# Reading a minibinder's interface with a bacterial ATPase domain

A phenylalanine on one of the target's helices is the most distinctive residue of this site. Charged residues lie just before it in the chain, while nearby leucines and a β-strand extend the surface. The target is a histidine kinase/HSP90-like ATPase domain-containing protein from an Acidobacteriota bacterium, possibly one domain of it. All structures and binding effects described here, however believable, are computed predictions rather than measurements.

Target sequence: MASEMPQGSGDLHLELTVPCDERFSALLSDVSRRMAAYVGYADADAVAATVVEASAGLLTRNPPAGYTSLDLTFAARGRDMEILLRYRRRRRSGRSTPSDIRERLCGCGEGGAPVDAMRQVMAGVECGCEDGVEFCRMTRRLPDAPA

Starting 66-residue minibinder: RRLRVEHVDIFFRISEDGTEARATIEFEYRDRDGRRRRGEITARLRPADLEFVLRIVLSEIEEILQ

A model of the two together, with the target as the first chain:
């Protein structure tokens, strides 16, 4: 029992950026698992698996032109948890605006198979584009202490 | 297998009001094609969580010969 945890608080915000390289998928998975467990979500392994599946497609292919990293934001406030994935551009926005996140997670832009599977774990899954940057936001309301 | 990295530099910055920490881990690694690349992992979080997150991140990388 080496680790000391705060009072099991549910408030947490972490923004983590990694290179677009498949070798960083294990880091994203471990962080996601530990963050979910830290905020009291009983099924942290399922969250980690969902994050790995979502990020693996983004990291295991050649990144879209102009993108060099993937951003993961993990936020918990009260009983609401949010995980946001999006590509980060190198220095300047190029002209290309790839749709890898949408195609990978939503299939043909519909509520396809990956999004449906993610919704078994995360109650809300939203993939979109904001200011030319594609993102996938996953949300879940955490149950009150141990469900 | 953990990521093998070289020339690890770690930088920290705390916001003036003390509510946010930023950690940057810079390193060099070889990609799948064997080419040397610069890599960067950044984290923004509350200062109280910094050690916890750094332990996770550093556990996933392995520094070889500095």
């Amino acid at each position: 029992m080496a680790s000391e945890m705060p009072q099991g608080s549910g408030d947490l915000h972490l923004e983590l950026t990694v290179p677009c390289d498949e070798r960083f998928s294990a880091l994203l998975s471990d962080v996601s698992r530990r963050m979910a467990a830290y905020v009291g979500y009983a099924d942290a392994d399922a969250v980690a698996a969902t994050v790995v599946e979502a990020s693996a497609g983004l990291l295991t292919r050649n990144p879209p032109a102009g993108y060099t990293s993937l951003d993961l934001t993990f936020a918990a406030r009260g009983r609401d948890m949010e995980i946001l994935l999006r590509y980060r551009r190198r220095r300047r926005s190029g002209r290309s605006t790839p749709s890898d996140i949408r195609e990978r997670l939503c299939g043909c832009g519909e509520g396809g198979a990956p999004v449906d599977a993610m919704r078994q774990v995360m109650a809300g899954v939203e993939c979109g584009c904001e200011d030319g940057v594609e993102f996938c936001r996953m949300t879940r309301r955490l149950p009150d202490a141990p469900a | 297998r953990r990521l093998r990295v070289e020339h690890v530099d770690i930088f920290f910055r705390i916001s003036e009001d003390g509510t946010e920490a930023r950690a940057t881990i810079e390193f060099e690694y070889r990609d799948r094609d064997g080419r040397r690349r610069r890599g960067e992992i950044t984290a923004r979080l509350r200062p109280a969580d910094l050690e916890f997150v750094l332990r996770i991140v550093l556990s996933e990388i392995e520094e070889i010969l500095q």

That phenylalanine is the target's Phe24, and the binder's Leu3, Phe27 and Tyr29 gather around it. The binder's third strand pairs with the target's strand through backbone hydrogen bonds to Glu15 and Thr17, and its helix lies against the target's Leu14, Leu27, Val31 and Arg34. Every swap is made in the binder, and each mutant is built on and compared with the running best, initially the starting design.

## 1. R4Q/D31N/L45V

The binder's Arg4, in a loop, has no lasting hold on the target. Its Asp31, on the second strand, grazes the target's Asp21 and Arg23, and its Leu45, on the third, rests against the target's Leu14.

Together the swaps are predicted to be neutral, and they are not kept. Gln4 stays clear of the target, Asn31 brushes Arg23, and Val45 still reaches Leu14 as the binder settles a little differently. A smaller hydrophobic side chain seems able to serve there.

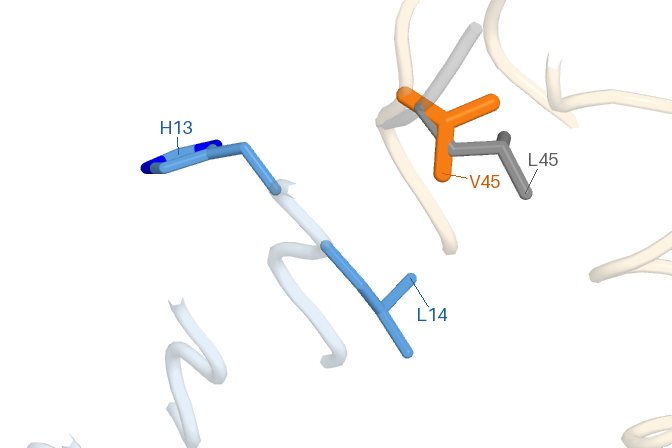
L45V beside the target's His13 and Leu14, with the old side chain in gray, the new one in orange and target residues in blue. These views use one predicted model apiece and draw its polar contacts as dashes; a bond that most other predictions lack is treated as absent in the text.

## 2. E60K

Glu60, on the binder's helix, lies against the target's Leu27 and close to the like charge of the target's Asp30.

Reversing the charge is predicted to be harmless but no improvement, so glutamate stays. Lys60 touches both Leu27 and Asp30 in a shifted pose, without forming a salt bridge. The apparent repulsion may cost little, since water can screen charges at a protein surface.

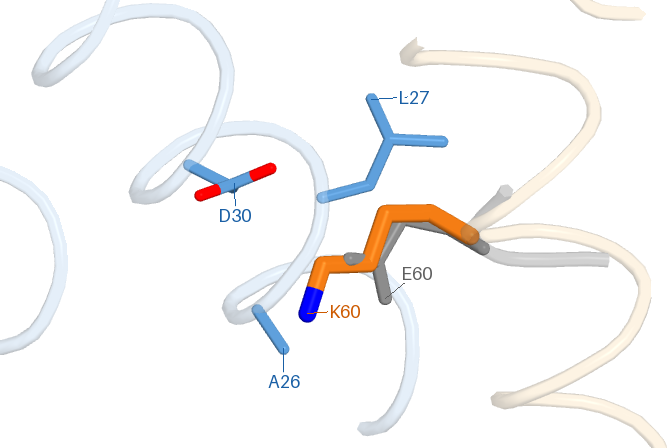
E60K with the target's Ala26, Leu27 and Asp30.

## 3. L3Y/Y29R/F52V

The binder's Leu3, in a loop, contacts the target's Arg23 and Phe24, and Tyr29 on the second strand also leans on Phe24. Phe52, on the binder's helix, only skims the target's Arg34.

This mutant is predicted to be strongly deleterious and is discarded. The binder moves, and none of the new side chains holds on to the target. Uncovering Phe24 is a plausible cause, as is bringing an arginine toward the positive Arg23, but no single swap can be blamed.

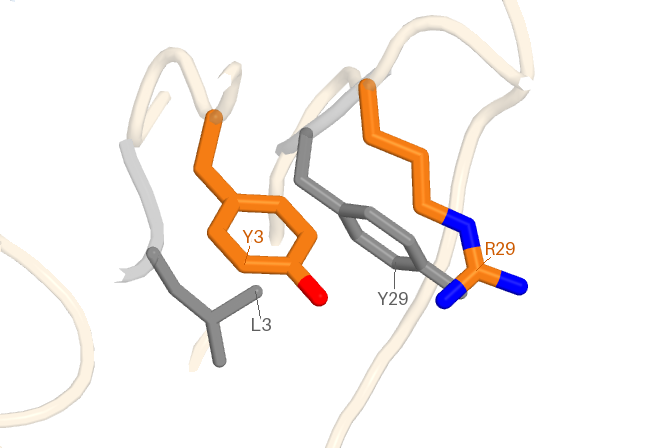
Y29R and L3Y, with the old binder laid onto the new pose and no target residue near enough to draw.

## 4. L3D/R30A/R44L

Leu3 again starts against the target's Arg23 and Phe24. The binder's Arg30 makes a backbone hydrogen bond to Arg23, while its Arg44 meets the target's Glu15 through both backbone pairing and a salt bridge.

The predicted effect is neutral, leaving the running best unchanged. Asp3 loses contact and the Glu15 salt bridge disappears, but Ala30 and Leu44 preserve the backbone bonds, which need no particular side chain. In the adjusted pose, the binder's Ile64 reaches Phe24 and may compensate. Leu3 thus looks dispensable, which turns suspicion in mutant 3 toward the other swaps.

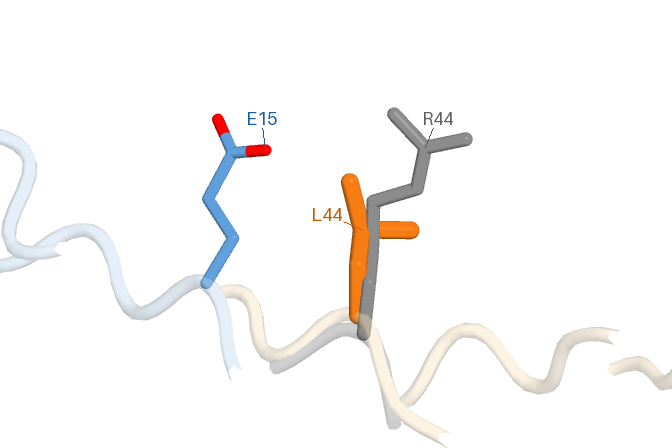
R44L next to the target's Glu15.

## 5. R32S/I41V/S59R

Arg32, in a binder loop, forms a salt bridge with the target's Glu22 and lies along Arg23. Ile41, on the third strand, lightly brushes a hydrophobic patch including the target's Val18 and Phe24. Ser59, on the helix, has no regular partner.

These swaps are predicted to be harmless, though with no gain they are dropped. None of the new residues makes a persistent contact, while a shift brings the binder's Leu58 against the target's Arg34. The Glu22 salt bridge appears expendable in this setting.

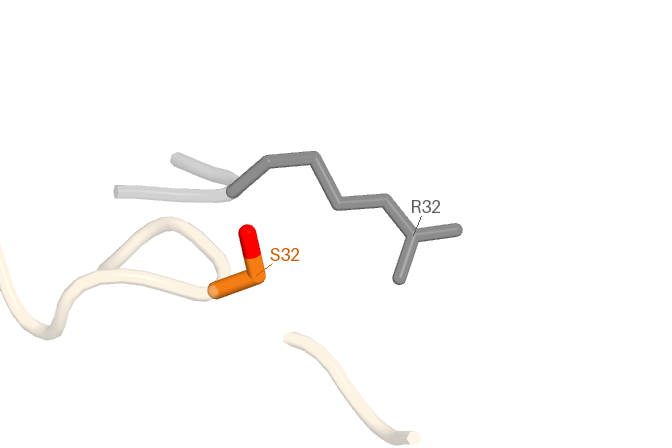
R32S, with the old binder superposed on the new pose and no target residue close enough to show.

## 6. E40K/V57A/E60I

The binder's Glu40, on the third strand, skirts the target's Thr17, Val18 and Pro19. On the binder's helix, Val57 just reaches the target's Leu16, and Glu60 rests on Leu27.

The combination is predicted to be harmful and is set aside. All the replaced positions lose their contacts. Alanine offers less hydrophobic surface than valine, and isoleucine lacks the reach of glutamate or lysine, so the helix may sit less snugly. The share due to Lys40 is unknown.

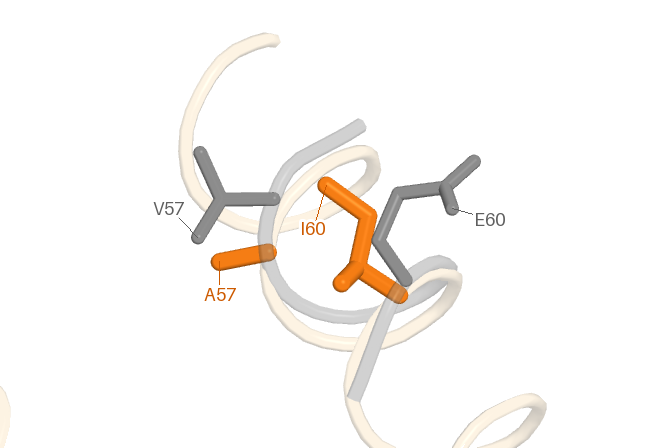
E60I and V57A, with the old binder overlaid on the new pose and no target residue within drawing range.

## 7. R4Q

This swap from mutant 1 now appears alone, at a loop arginine that makes no consistent contact.

It is predicted to be neutral and is not carried forward. Gln4 is equally detached, although a change in seating brings the binder's Ile41 onto the target's Val18. The pose can evidently vary without a predicted benefit.

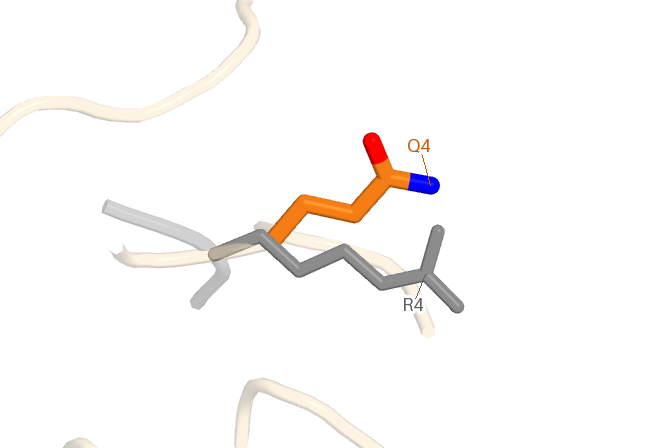
R4Q, with no target residue near enough to appear.

## 8. R32Q/F52M/I56Y

The binder's Arg32 pairs with the target's Glu22 and touches Arg23. On the helix, Phe52 grazes the target's Arg34, and Ile56 sits against its Val31 and Arg34.

Overall, the mutant is predicted to be neutral, and the starting design remains the running best. Gln32 hydrogen-bonds to Glu22 and touches the target's Arg61. With the binder repositioned, Met52 meets the target's Leu12, Met35 and Tyr38, and Tyr56 also turns to Tyr38. The helix seems to trade one set of contacts for a comparable one.

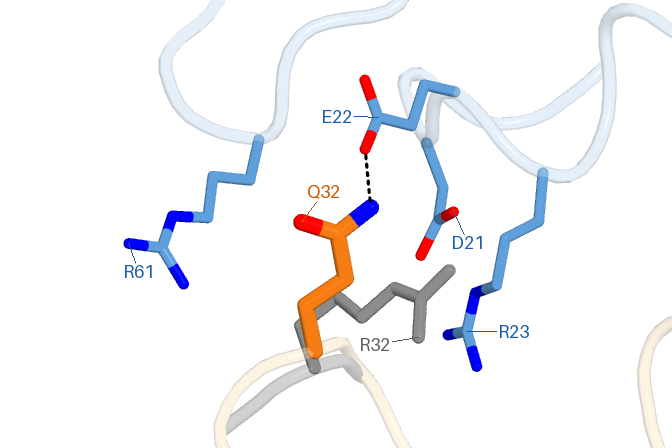
R32Q among the target's Asp21, Glu22, Arg23 and Arg61.

## 9. I41F/I56L/V57L

The binder's Ile41 sits loosely over the hydrophobic patch around the target's Val18 and Phe24. Its Ile56 contacts the target's Val31 and Arg34, and its Val57 is at the edge of Leu16.

The prediction is that these swaps are deleterious, so they are left behind. Yet Phe41 presses against the target's Leu16, Val18, Phe24 and Leu27, Leu57 engages Leu16, and Leu56 keeps the old partners. The contacts alone do not explain the loss. The added bulk may displace the binder or strain its own core.

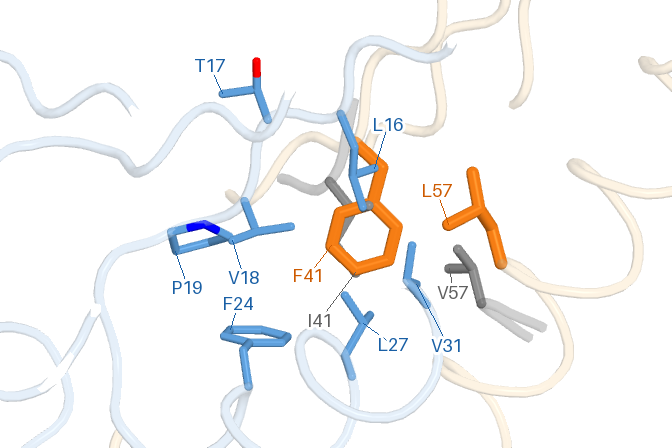
I41F and V57L facing target residues that include Leu16, Val18, Phe24 and Leu27.

## 10. E40I

Glu40, on the binder's pairing strand, makes only glancing contact with the target's Thr17, Val18 and Pro19.

Isoleucine here is predicted to be beneficial, and this mutant becomes the running best. Ile40 touches the same residues just as lightly, but the pose adjusts: the binder's Ile41 meets Val18, and its Tyr29 and Ile64 meet the target's Arg23. Isoleucine branches at its β-carbon, a shape that favors strands, so it may act indirectly by steadying this one.

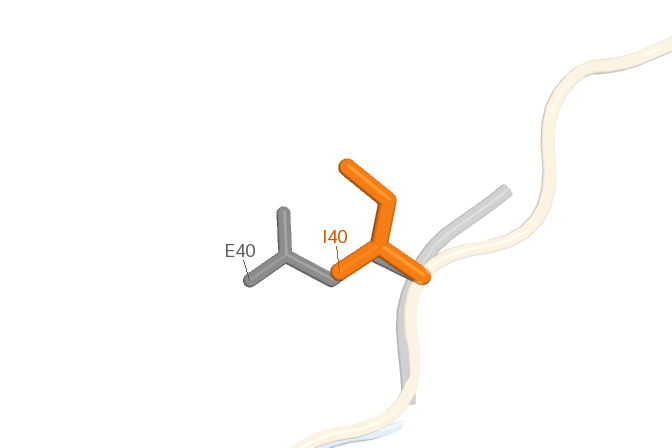
E40I, with no target residue close enough to be included.

## 11. Y29H

In the running best, the binder's Tyr29 hydrogen-bonds to the target's Asp21 and nestles against Asp21, Arg23 and Phe24.

Histidine is predicted to be neutral, and tyrosine is retained. His29 has no stable contact, however, and the binder adopts a different pose. The result may therefore reflect another way of docking, and it does not show that histidine can do tyrosine's job.

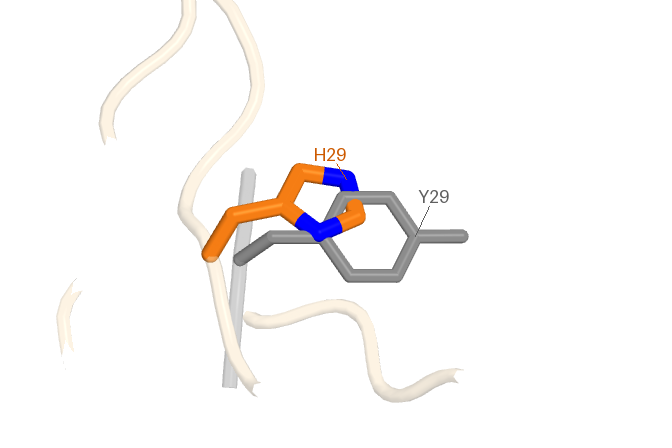
Y29H, with the old binder laid onto the new pose and no target residue near enough to show.

## 12. T42I

The binder's Thr42 pairs backbone to backbone with the target's Thr17 and adds a side-chain hydrogen bond to it.

This swap is predicted to be helpful and joins E40I in the running best. Ile42 gives up the side-chain bond but keeps the pairing, and elsewhere the binder's Asp33 gains a salt bridge with the target's Arg61. The hydroxyl was probably worth little, since water can satisfy it too, and isoleucine keeps the β-branching while adding hydrophobic surface.

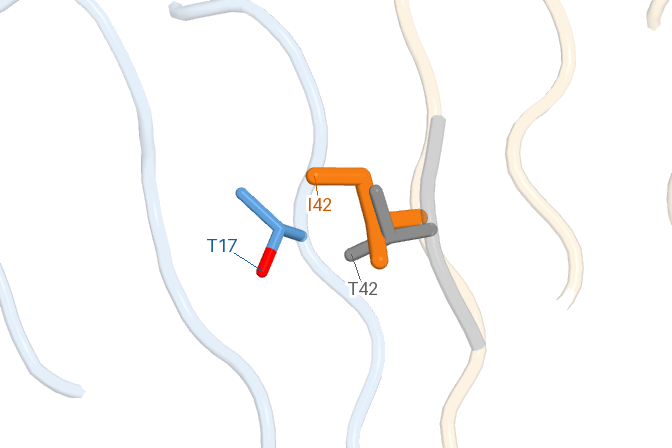
T42I across from the target's Thr17.

## 13. Y29Q

Tyr29 of the binder still lies against the target's Arg23 and Phe24, hydrogen-bonded to Asp21.

With glutamine, the predicted effect is severely harmful, and the swap is rejected. Gln29 hydrogen-bonds to Arg23 but abandons Asp21 and Phe24, and the binder's Arg32 loses its packing against the target's Glu22 and Arg23. Tyrosine's ring and hydroxyl probably organize this corner. Histidine may have escaped the penalty because that mutant docked differently.

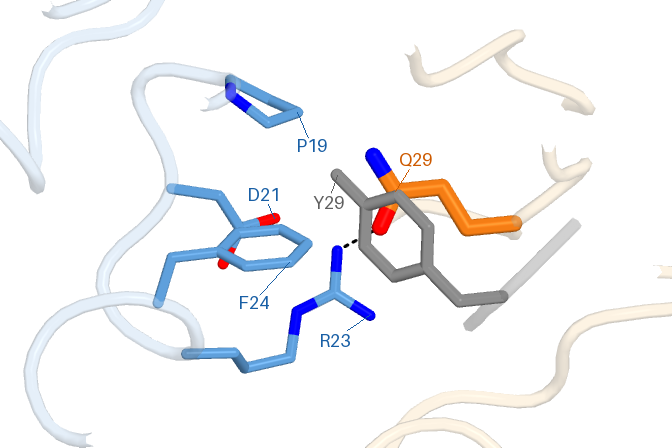
Y29Q with the target's Pro19, Asp21, Arg23 and Phe24.

## 14. R30M/R32Y/R44K

The binder's Arg30 bonds through its backbone to the target's Arg23. Its Arg32 touches Arg23 and forms a salt bridge with Glu22, and its Arg44 has both backbone pairing and a salt bridge with the target's Glu15.

A large deleterious effect is predicted, so the arginines stay. The backbone bonds survive and Tyr32 hydrogen-bonds to Glu22 while touching the target's Arg23 and Arg61, but both salt bridges go. The binder's unchanged Tyr29 also loses Asp21 and Arg23. Since each arginine was replaced without predicted harm in earlier mutants, disturbing Tyr29 may be the greater cost, though the responsible swap is uncertain.

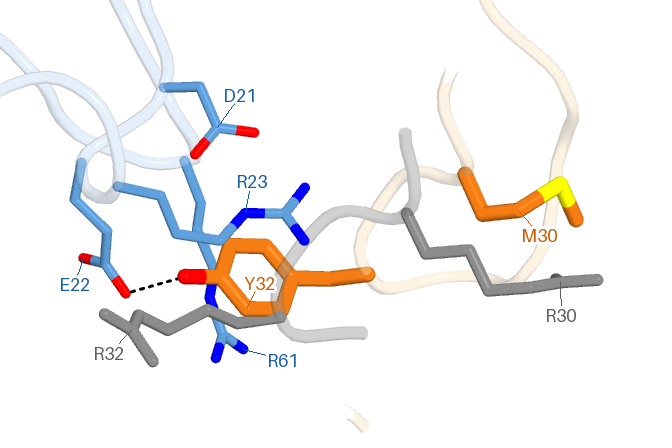
R32Y and R30M near the target's Asp21, Glu22, Arg23 and Arg61.

## 15. I42W

The binder's Ile42 engages the target's Thr17 through backbone pairing alone.

Tryptophan is predicted to be harmful, and isoleucine remains. Trp42 keeps the pairing and even lays its ring against Thr17, while the binder's Arg32 comes near the like charge of the target's Arg61. That repulsion may contribute, or the position may prefer the compact, β-branched shape that threonine and isoleucine share.

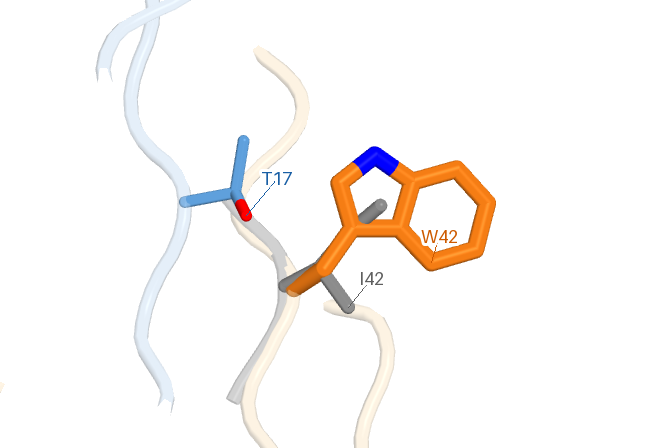
I42W alongside the target's Thr17.

## 16. I41V/A43L/E60Q

On the binder's third strand, Ile41 contacts the target's Val18 and Phe24, and Ala43 faintly touches its Leu14, Glu15 and Leu16. The binder's Glu60 lies against the target's Leu27 and the like-charged Asp30.

This set is predicted to be beneficial and is carried forward. Val41 keeps Phe24 but releases Val18, Leu43 only brushes Glu15 and Leu16, and Gln60 holds Leu27 and Asp30 without repulsion. Charge relief may help, although lysine brought no gain earlier. The strand swaps may also redistribute bulk favorably, but the effects cannot be separated.

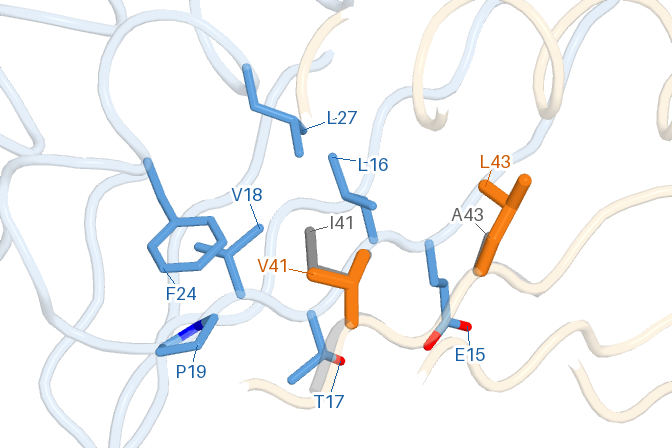
I41V and A43L beside target residues including Glu15, Leu16, Val18 and Phe24.

## What the predictions favor

Mutant 16 is the best design overall, carrying E40I/I41V/T42I/A43L/E60Q. Its modelled interface is confident, and it is predicted to be a large improvement on the start.

Final sequence: RRLRVEHVDIFFRISEDGTEARATIEFEYRDRDGRRRRGIVILRLRPADLEFVLRIVLSQIEEILQ

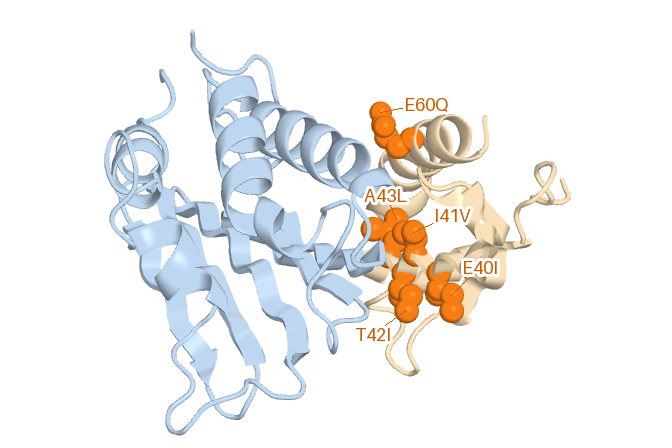
The final complex, with the target in pale blue, the binder in pale orange and side chains that differ from the start as orange spheres.

The predictions favor a hydrophobic cover for the target's Phe24, supplied by the binder's Phe27, Tyr29, Val41 and Ile64. Tyrosine suits position 29 because it also bonds to the target's Asp21 and lies along Arg23. Nearby, the binder's Arg32 and Asp33 complement the target's Glu22 and Arg61, though the Glu22 salt bridge was not always needed.

Along the target's strand, they favor backbone pairing from binder positions 42 and 44 to Thr17 and Glu15, with isoleucine at 40 and 42 and a modest hydrophobic residue at 45 against the target's Leu14. On the binder's helix, hydrophobic residues at 52, 53, 56 and 57 cover the target's Met35, Arg34 and Leu27, while a long polar residue at 60 spans Leu27 and Asp30.

They disfavor glutamine at binder position 29, tryptophan at 42, and combinations that dislodge Tyr29, crowd positions 41 and 57, or withdraw the helix from Leu27. In these models, a well-seated strand and a covered Phe24 appear to matter more than extra contact from larger side chains.